Redesigning a small helical binder for a bacterial monooxygenase

The surface this binder covered, on a bacterial monooxygenase, was a helical stretch with neighbouring loops and strand. It was rich in arginines, with aromatic and polar side chains between them. Every structure and outcome here is a computational prediction, and none comes from an assay.

The target sequence: MNRVSSAAGRDTGISDRTPENPVRVILWCRQPTAGPADLQAAYHEVSGRLQGTEGLLGNALWESVLDPGGWLVVSEWVSFAAFRRWEQGPEHRAATAPLRPYQDATRSRTYDLYRVRAAY

The starting binder, a three-helix miniprotein of 69 residues: LEELFEEADRLFEEADAEELYEEYHRLSQEHERERDRDPEASSPAGTRAFLRELIAALRRVIEELRRAA

The two are predicted to dock like this:
Amino acid sequence: MNRVSSAAGRDTGISDRTPENPVRVILWCRQPTAGPADLQAAYHEVSGRLQGTEGLLGNALWESVLDPGGWLVVSEWVSFAAFRRWEQGPEHRAATAPLRPYQDATRSRTYDLYRVRAAY
Amino acid sequence: LEELFEEADRLFEEADAEELYEEYHRLSQEHERERDRDPEASSPAGTRAFLRELIAALRRVIEELRRAA
């Protein structure tokens, strides 16, 4: 659903095509003292297991430039309902287990949730 | 189990209020800690119990919002 033909910019954002807003889920991670290789491998393993998940629009691994050792795993979902159903579903724990050791334990919550109101 | 997911969907659609997302996140975070301690919390029965708790909490938040309006 990422490519849409339209007369105006009304199809330039994901939210313009559905009754629900896409959401982005931000997972804070911290690389191990030994370096980032195991975190990167864990991300790729999780991303591979998530391929084809209903409602998942994509995911990415971001390295912080200004906070050495800080990382984000960002996923985007067609809606909050899609994310909620996956998060509470039977595959969530097993699919995300490889990343769990790298989650930043200093955060008050394991992830943050953003509703996308506009995107270009 | 699907019926419980659908009811939660309806509640979010009914109110579409930040307070519901905050309540979901709070309950989901506590449930995640429970799932870390007890594999049965991840089972269909554990998921059903969580969804029932969530639905009750969301209904309460919606009632409070209506009362405050």

At the start, the binder's first helix set E2, F5, D9 and F12 against the target's F80, R84, R85 and Q88, and loop residue D16 paired with target R115. The second helix ran from Y21, beside target F80, to E32 and D36, beside target R93. From the third helix, F50 reached target Q88. A script chose the edits, all in the binder, and each step was built on the best design so far, the current lead.

Step 1. With F5A and Q29A, the binder's engagement with the target was predicted to be impaired. Binder F5, in the first helix, had rested against target R85 and Q88, whereas alanine made only a backbone hydrogen bond to target R84. Binder Q29, in the second helix, lost a faint touch on target T110. The missing ring seemed the likelier cause, but the edits came together. Both were dropped.

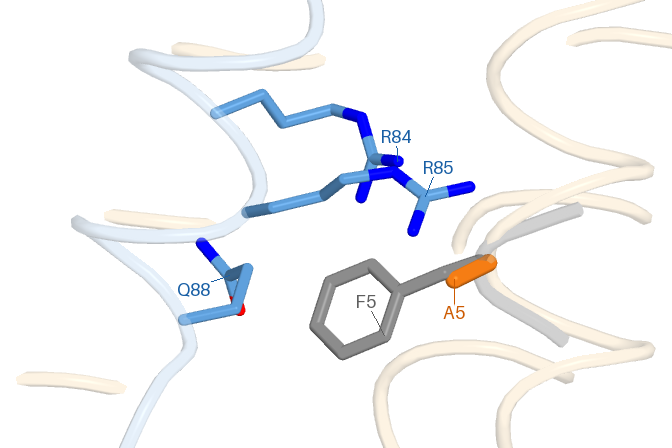
F5A beside target R84, R85 and Q88, with the old side chain in gray, the new one in orange and the target's residues in blue. Dashes in these pictures mark polar contacts in a single prediction; the description keeps to bonds found in a majority of the models.

Step 2. The Y24P mutant looked, in the prediction, like a long step backward. From the second helix, the tyrosine had lain against target F80, R84 and E87 and hydrogen-bonded to E87 and Q88. With proline, the binder could not be placed reliably. Proline has neither the aromatic ring nor the hydroxyl and tends to break helices, so both contacts and fold may have suffered. Y24 stayed.

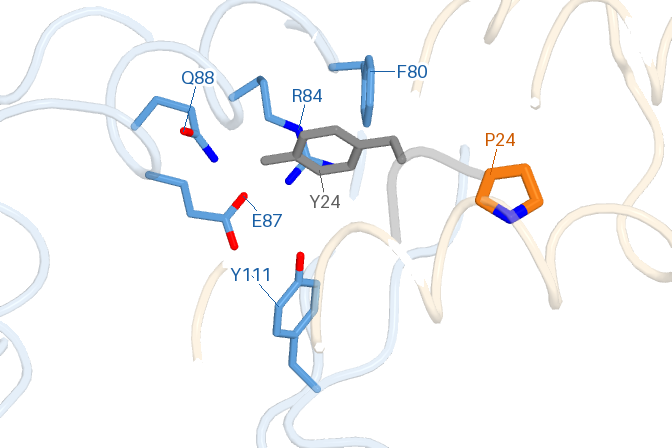
Y24P with target F80, R84, E87, Q88 and Y111.

Step 3. Against the current lead, H25F was predicted to leave binding about unchanged. The histidine, in the second helix, had leaned on target R109 and Y111, while phenylalanine leaned on Y111 and L113. A greasier ring would suit that leucine, but apparently one contact was simply traded for another. The edit was not adopted here.

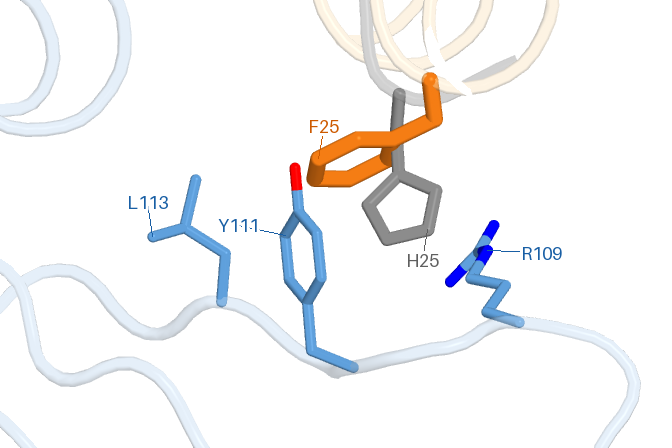
H25F with target R109, Y111 and L113.

Step 4. The variant combining H25F and E53R was predicted to be affinity-enhancing. Binder F25 again met target Y111 and L113. Position 53, in the third helix, had no lasting target contact as either glutamate or arginine. Since H25F alone had been neutral, E53R seemed to make the difference, on its own or together with the new ring, though the contacts did not show how. This pair became the current lead.

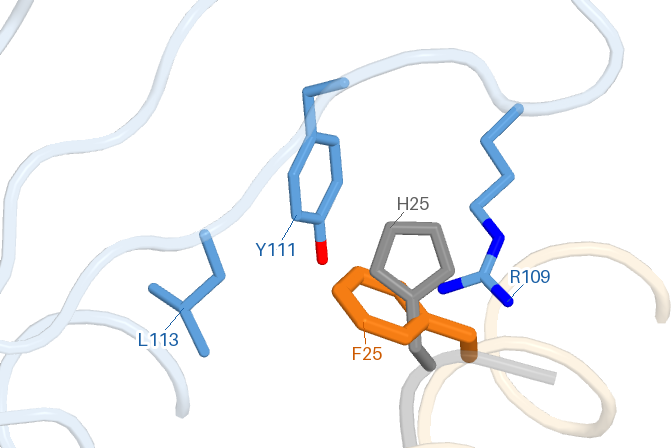
H25F, paired here with E53R, beside target R109, Y111 and L113.

Step 5. Following L20M, the modelled complex was more stable. Neither side chain at this second-helix position held a contact with the target. The only new neighbours were binder E13 and target E20, whose like charges hardly explained a gain. The flexible methionine may have fitted better within the binder itself. L20M joined the current lead.

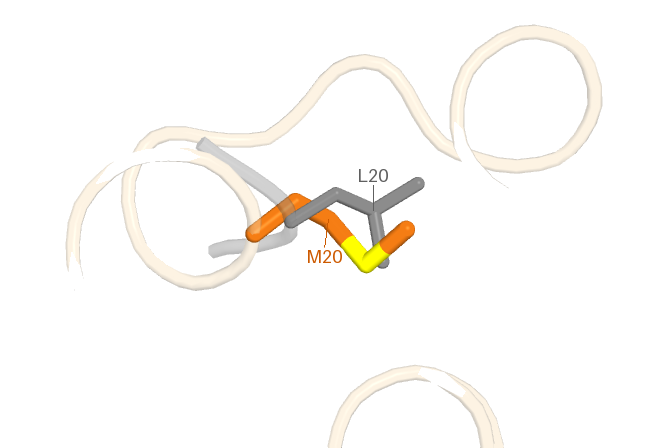
L20M, with no target residue close enough to be drawn.

Step 6. In silico, E6A with S42D left affinity about where it was. Binder position 6, in the first helix, grazed target R85 before and after. In a binder loop, D42 turned the serine's faint contact with target R93 into a salt bridge. That arginine already had acidic partners, which may be why another brought no visible benefit. Neither edit was kept.

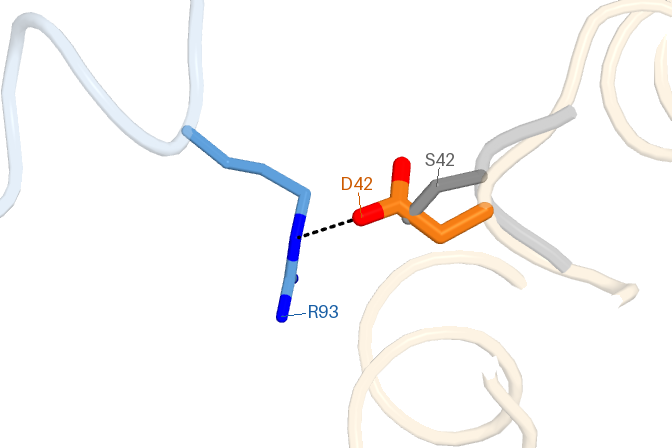
S42D beside target R93.

Step 7. When the binder took on E32R and F50H, its predicted engagement was severely impaired. Binder E32, in the second helix, had formed a salt bridge with target R93. Arginine paired with target E87 instead and came near the like charge of target R100. Binder H50 kept the phenylalanine's contact with target Q88 and added a hydrogen bond. Among other shifts, binder Y21 lost target L113 and binder E22 lost target R109. The charge reversal was a plausible culprit, but was not tested alone. The pair was discarded.

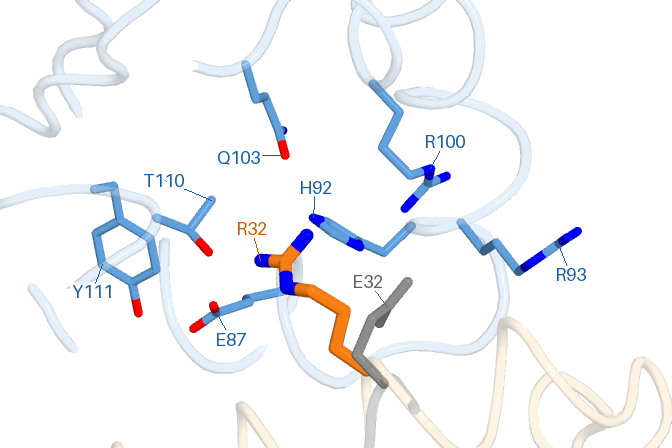
E32R among target E87, H92, R93, R100, Q103, T110 and Y111.

Step 8. Honestly, the E6A mutant looked like a wash in the prediction. Glutamate and alanine both only brushed target R85, so this acid apparently contributed little despite the nearby arginine. That also suggested S42D had been roughly neutral in step 6. The current lead stood.

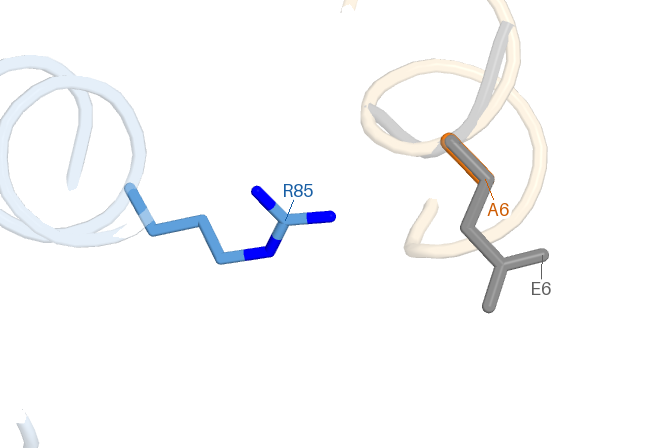
E6A beside target R85, with the old binder laid onto the new pose.

Step 9. Against the current lead, F5M with E32K was predicted to make a far poorer binder. Methionine kept the phenylalanine's contact with target R85 but lost Q88. Lysine, like arginine before it, left target R93 to pair with target E87, while binder Y24 settled against target Q88. Each edit removed an existing interaction, so the blame could not be divided. Neither went forward.

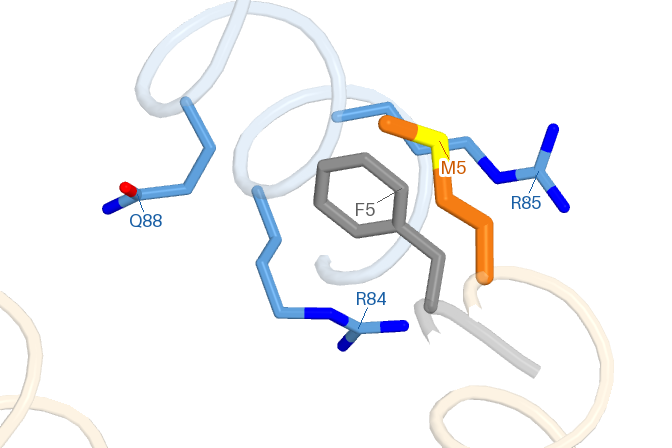
F5M with target R84, R85 and Q88.

Step 10. Variant A17S was predicted to be strongly affinity-lowering. Neither residue kept up any contact with the target, so the interface offered no explanation. Position 17 sat in the binder's loop between D16 and the second helix, and a polar side chain might have unsettled that turn. Alanine stayed.

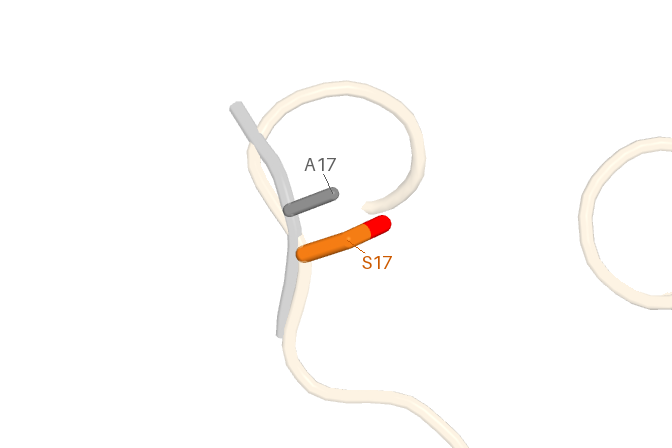
A17S, with no target residue near enough to be drawn.

Step 11. Following E40D, the modelled complex was about equally stable. This binder loop residue made no persistent target contact in either form. Shortening the side chain while keeping its charge presumably disturbed little, and the edit was not taken up.

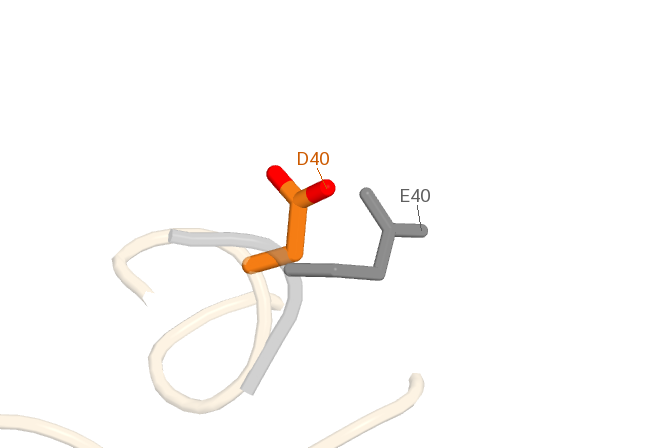
E40D, with no target residue close enough to appear.

Step 12. In silico, F12W with Q29L lowered affinity. In the first helix, tryptophan lay against target F80 and R84, just as phenylalanine had, while leucine lost the glutamine's light touch on target S108. Binder Y24 and H31 gained contacts with target Q88, but binder E22 and F25 both lost target R109. The bulkier ring may have shifted the fit, although Q29L could also have contributed. Both were set aside.

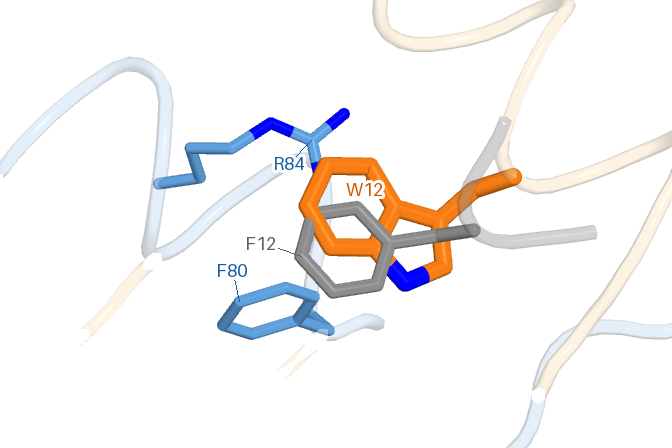
F12W against target F80 and R84.

Step 13. With D9E, engagement was predicted to be badly impaired. From the first helix, aspartate had formed salt bridges with both target R84 and R85. Glutamate kept R85 but gave up R84 and lay against target A81, and binder F25 lost target R109. The charge was identical, so the extra methylene probably carried the carboxylate beyond the spot where it could serve both arginines. D9 stayed.

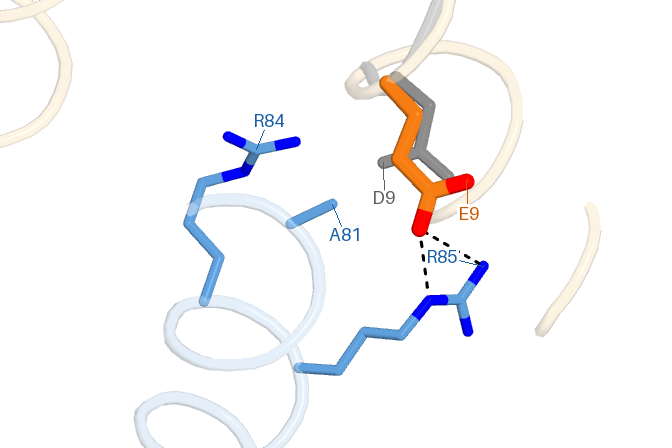
D9E with target A81, R84 and R85, the old binder laid onto the new pose.

Step 14. The mutant carrying D16L and F50P looked like a major setback in the prediction, and gave no trustworthy placement on the target. Leucine could not replace the salt bridge from binder D16 to target R115. Proline removed the ring that had met target Q88 and put a helix breaker into the binder's third helix. Either might have been enough, and both were dropped.

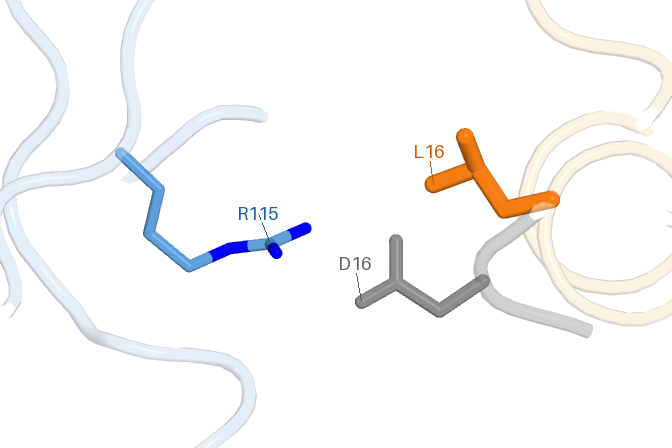
D16L beside target R115.

Step 15. Against the current lead, S28F was predicted to leave a much poorer binder. The serine, in the second helix, had hydrogen-bonded to target Q88. Phenylalanine pressed against target E87 and Q88 instead, and binder R35 gained a hydrogen bond to the backbone of target E87. A large nonpolar ring was probably a poor match for this close, polar spot. Serine remained.

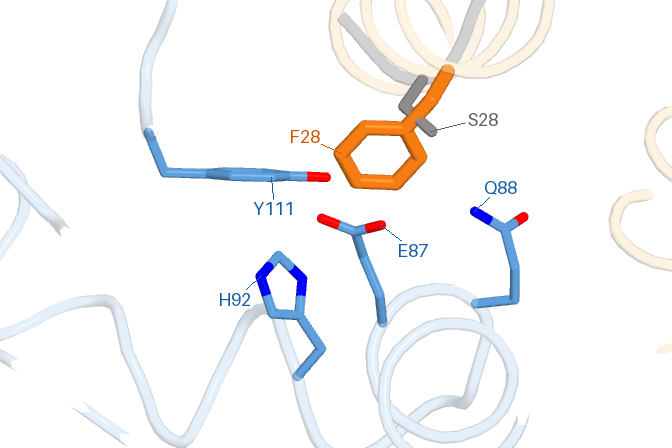
S28F with target E87, Q88, H92 and Y111.

Step 16. The variant with A8Y and F12I, both in the first helix, was predicted to be sharply affinity-lowering. Where alanine had only skimmed target R84, tyrosine lay against it and made a hydrogen bond. Isoleucine still met target F80 and R84, but binder E22 lost its salt bridge to target R109. Crowding by the tyrosine or loss of the flat ring at position 12 could each have been responsible. Neither edit was retained.

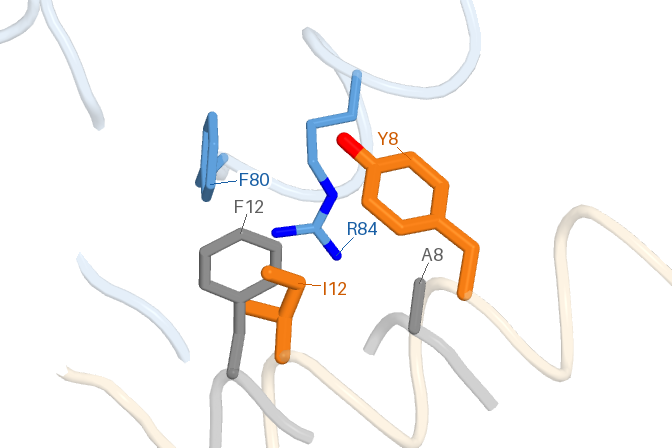
F12I and A8Y with target F80 and R84.

Step 17. Following E13K, the modelled complex was less stable. Binder E13, in the first helix, had sat near the like charge of target E20. Lysine removed that apparent repulsion but made only glancing contact, while binder R35 gained a hydrogen bond to the backbone of target E87. These contacts did not explain the loss, though positive charge near target R17 may have been unwelcome. E13 stayed.

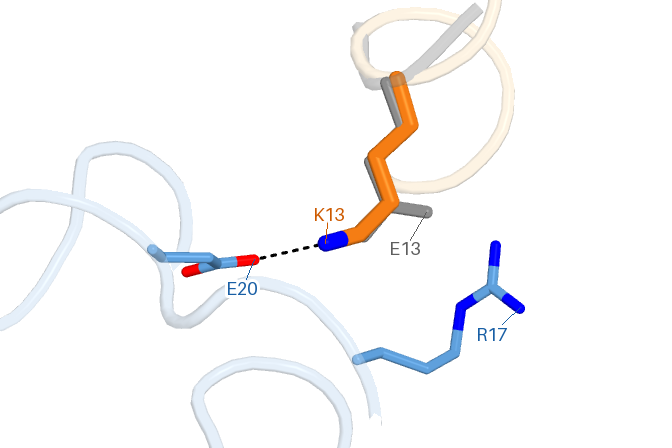
E13K with target R17 and E20.

Step 18. In silico, F5I lowered affinity greatly. The phenylalanine had covered target R85 and Q88, whereas isoleucine scarcely reached R85. Binder Y24 also stopped leaning on target E87, and binder E13 moved away from target E20. This edit came alone, and like alanine and methionine it lost Q88, suggesting that the broad ring was needed to span the site. It was not kept.

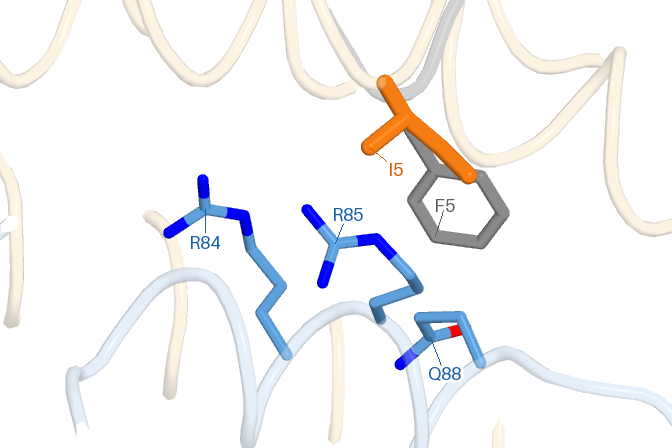
F5I with target R84, R85 and Q88.

The best design overall was the lead from step 5, carrying L20M, H25F and E53R. It was predicted to bind far better than the starting binder, with a confidently modelled interface.

Its sequence: LEELFEEADRLFEEADAEEMYEEYFRLSQEHERERDRDPEASSPAGTRAFLRRLIAALRRVIEELRRAA

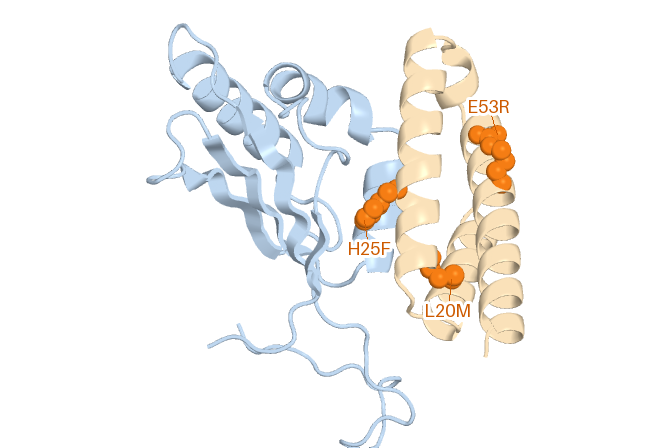
The whole final complex, with the target in pale blue, the binder in pale orange and the side chains that differ from the start as orange spheres.

So what did this target want? The predictions favored acids facing its arginines: binder E2 at target R85, D9 at R84 and R85, D16 at R115, E22 at R109, and E32 and D36 at R93. The clearest evidence was at binder position 9, where the short aspartate was preferred even to glutamate.

Among those charges, the predictions favored aromatic rings. Binder F5 spanned target R85 and Q88, and binder Y24 combined contact with target F80 and R84 with hydrogen bonds to E87 and Q88. Binder F12, Y21, F25 and F50 completed the aromatic surface, though their individual worth was less certain. Binder position 28 suited a small, polar serine. Away from the interface, the favored residues were A17, M20 and, alongside F25, R53.

The predictions argued against helical prolines, aliphatic replacements for F5, a bulky ring at position 28, lysine at 13 and probably a positive charge at 32. Adding a salt bridge or removing an apparent repulsion did not guarantee a gain, and the favored designs kept the existing contacts largely intact.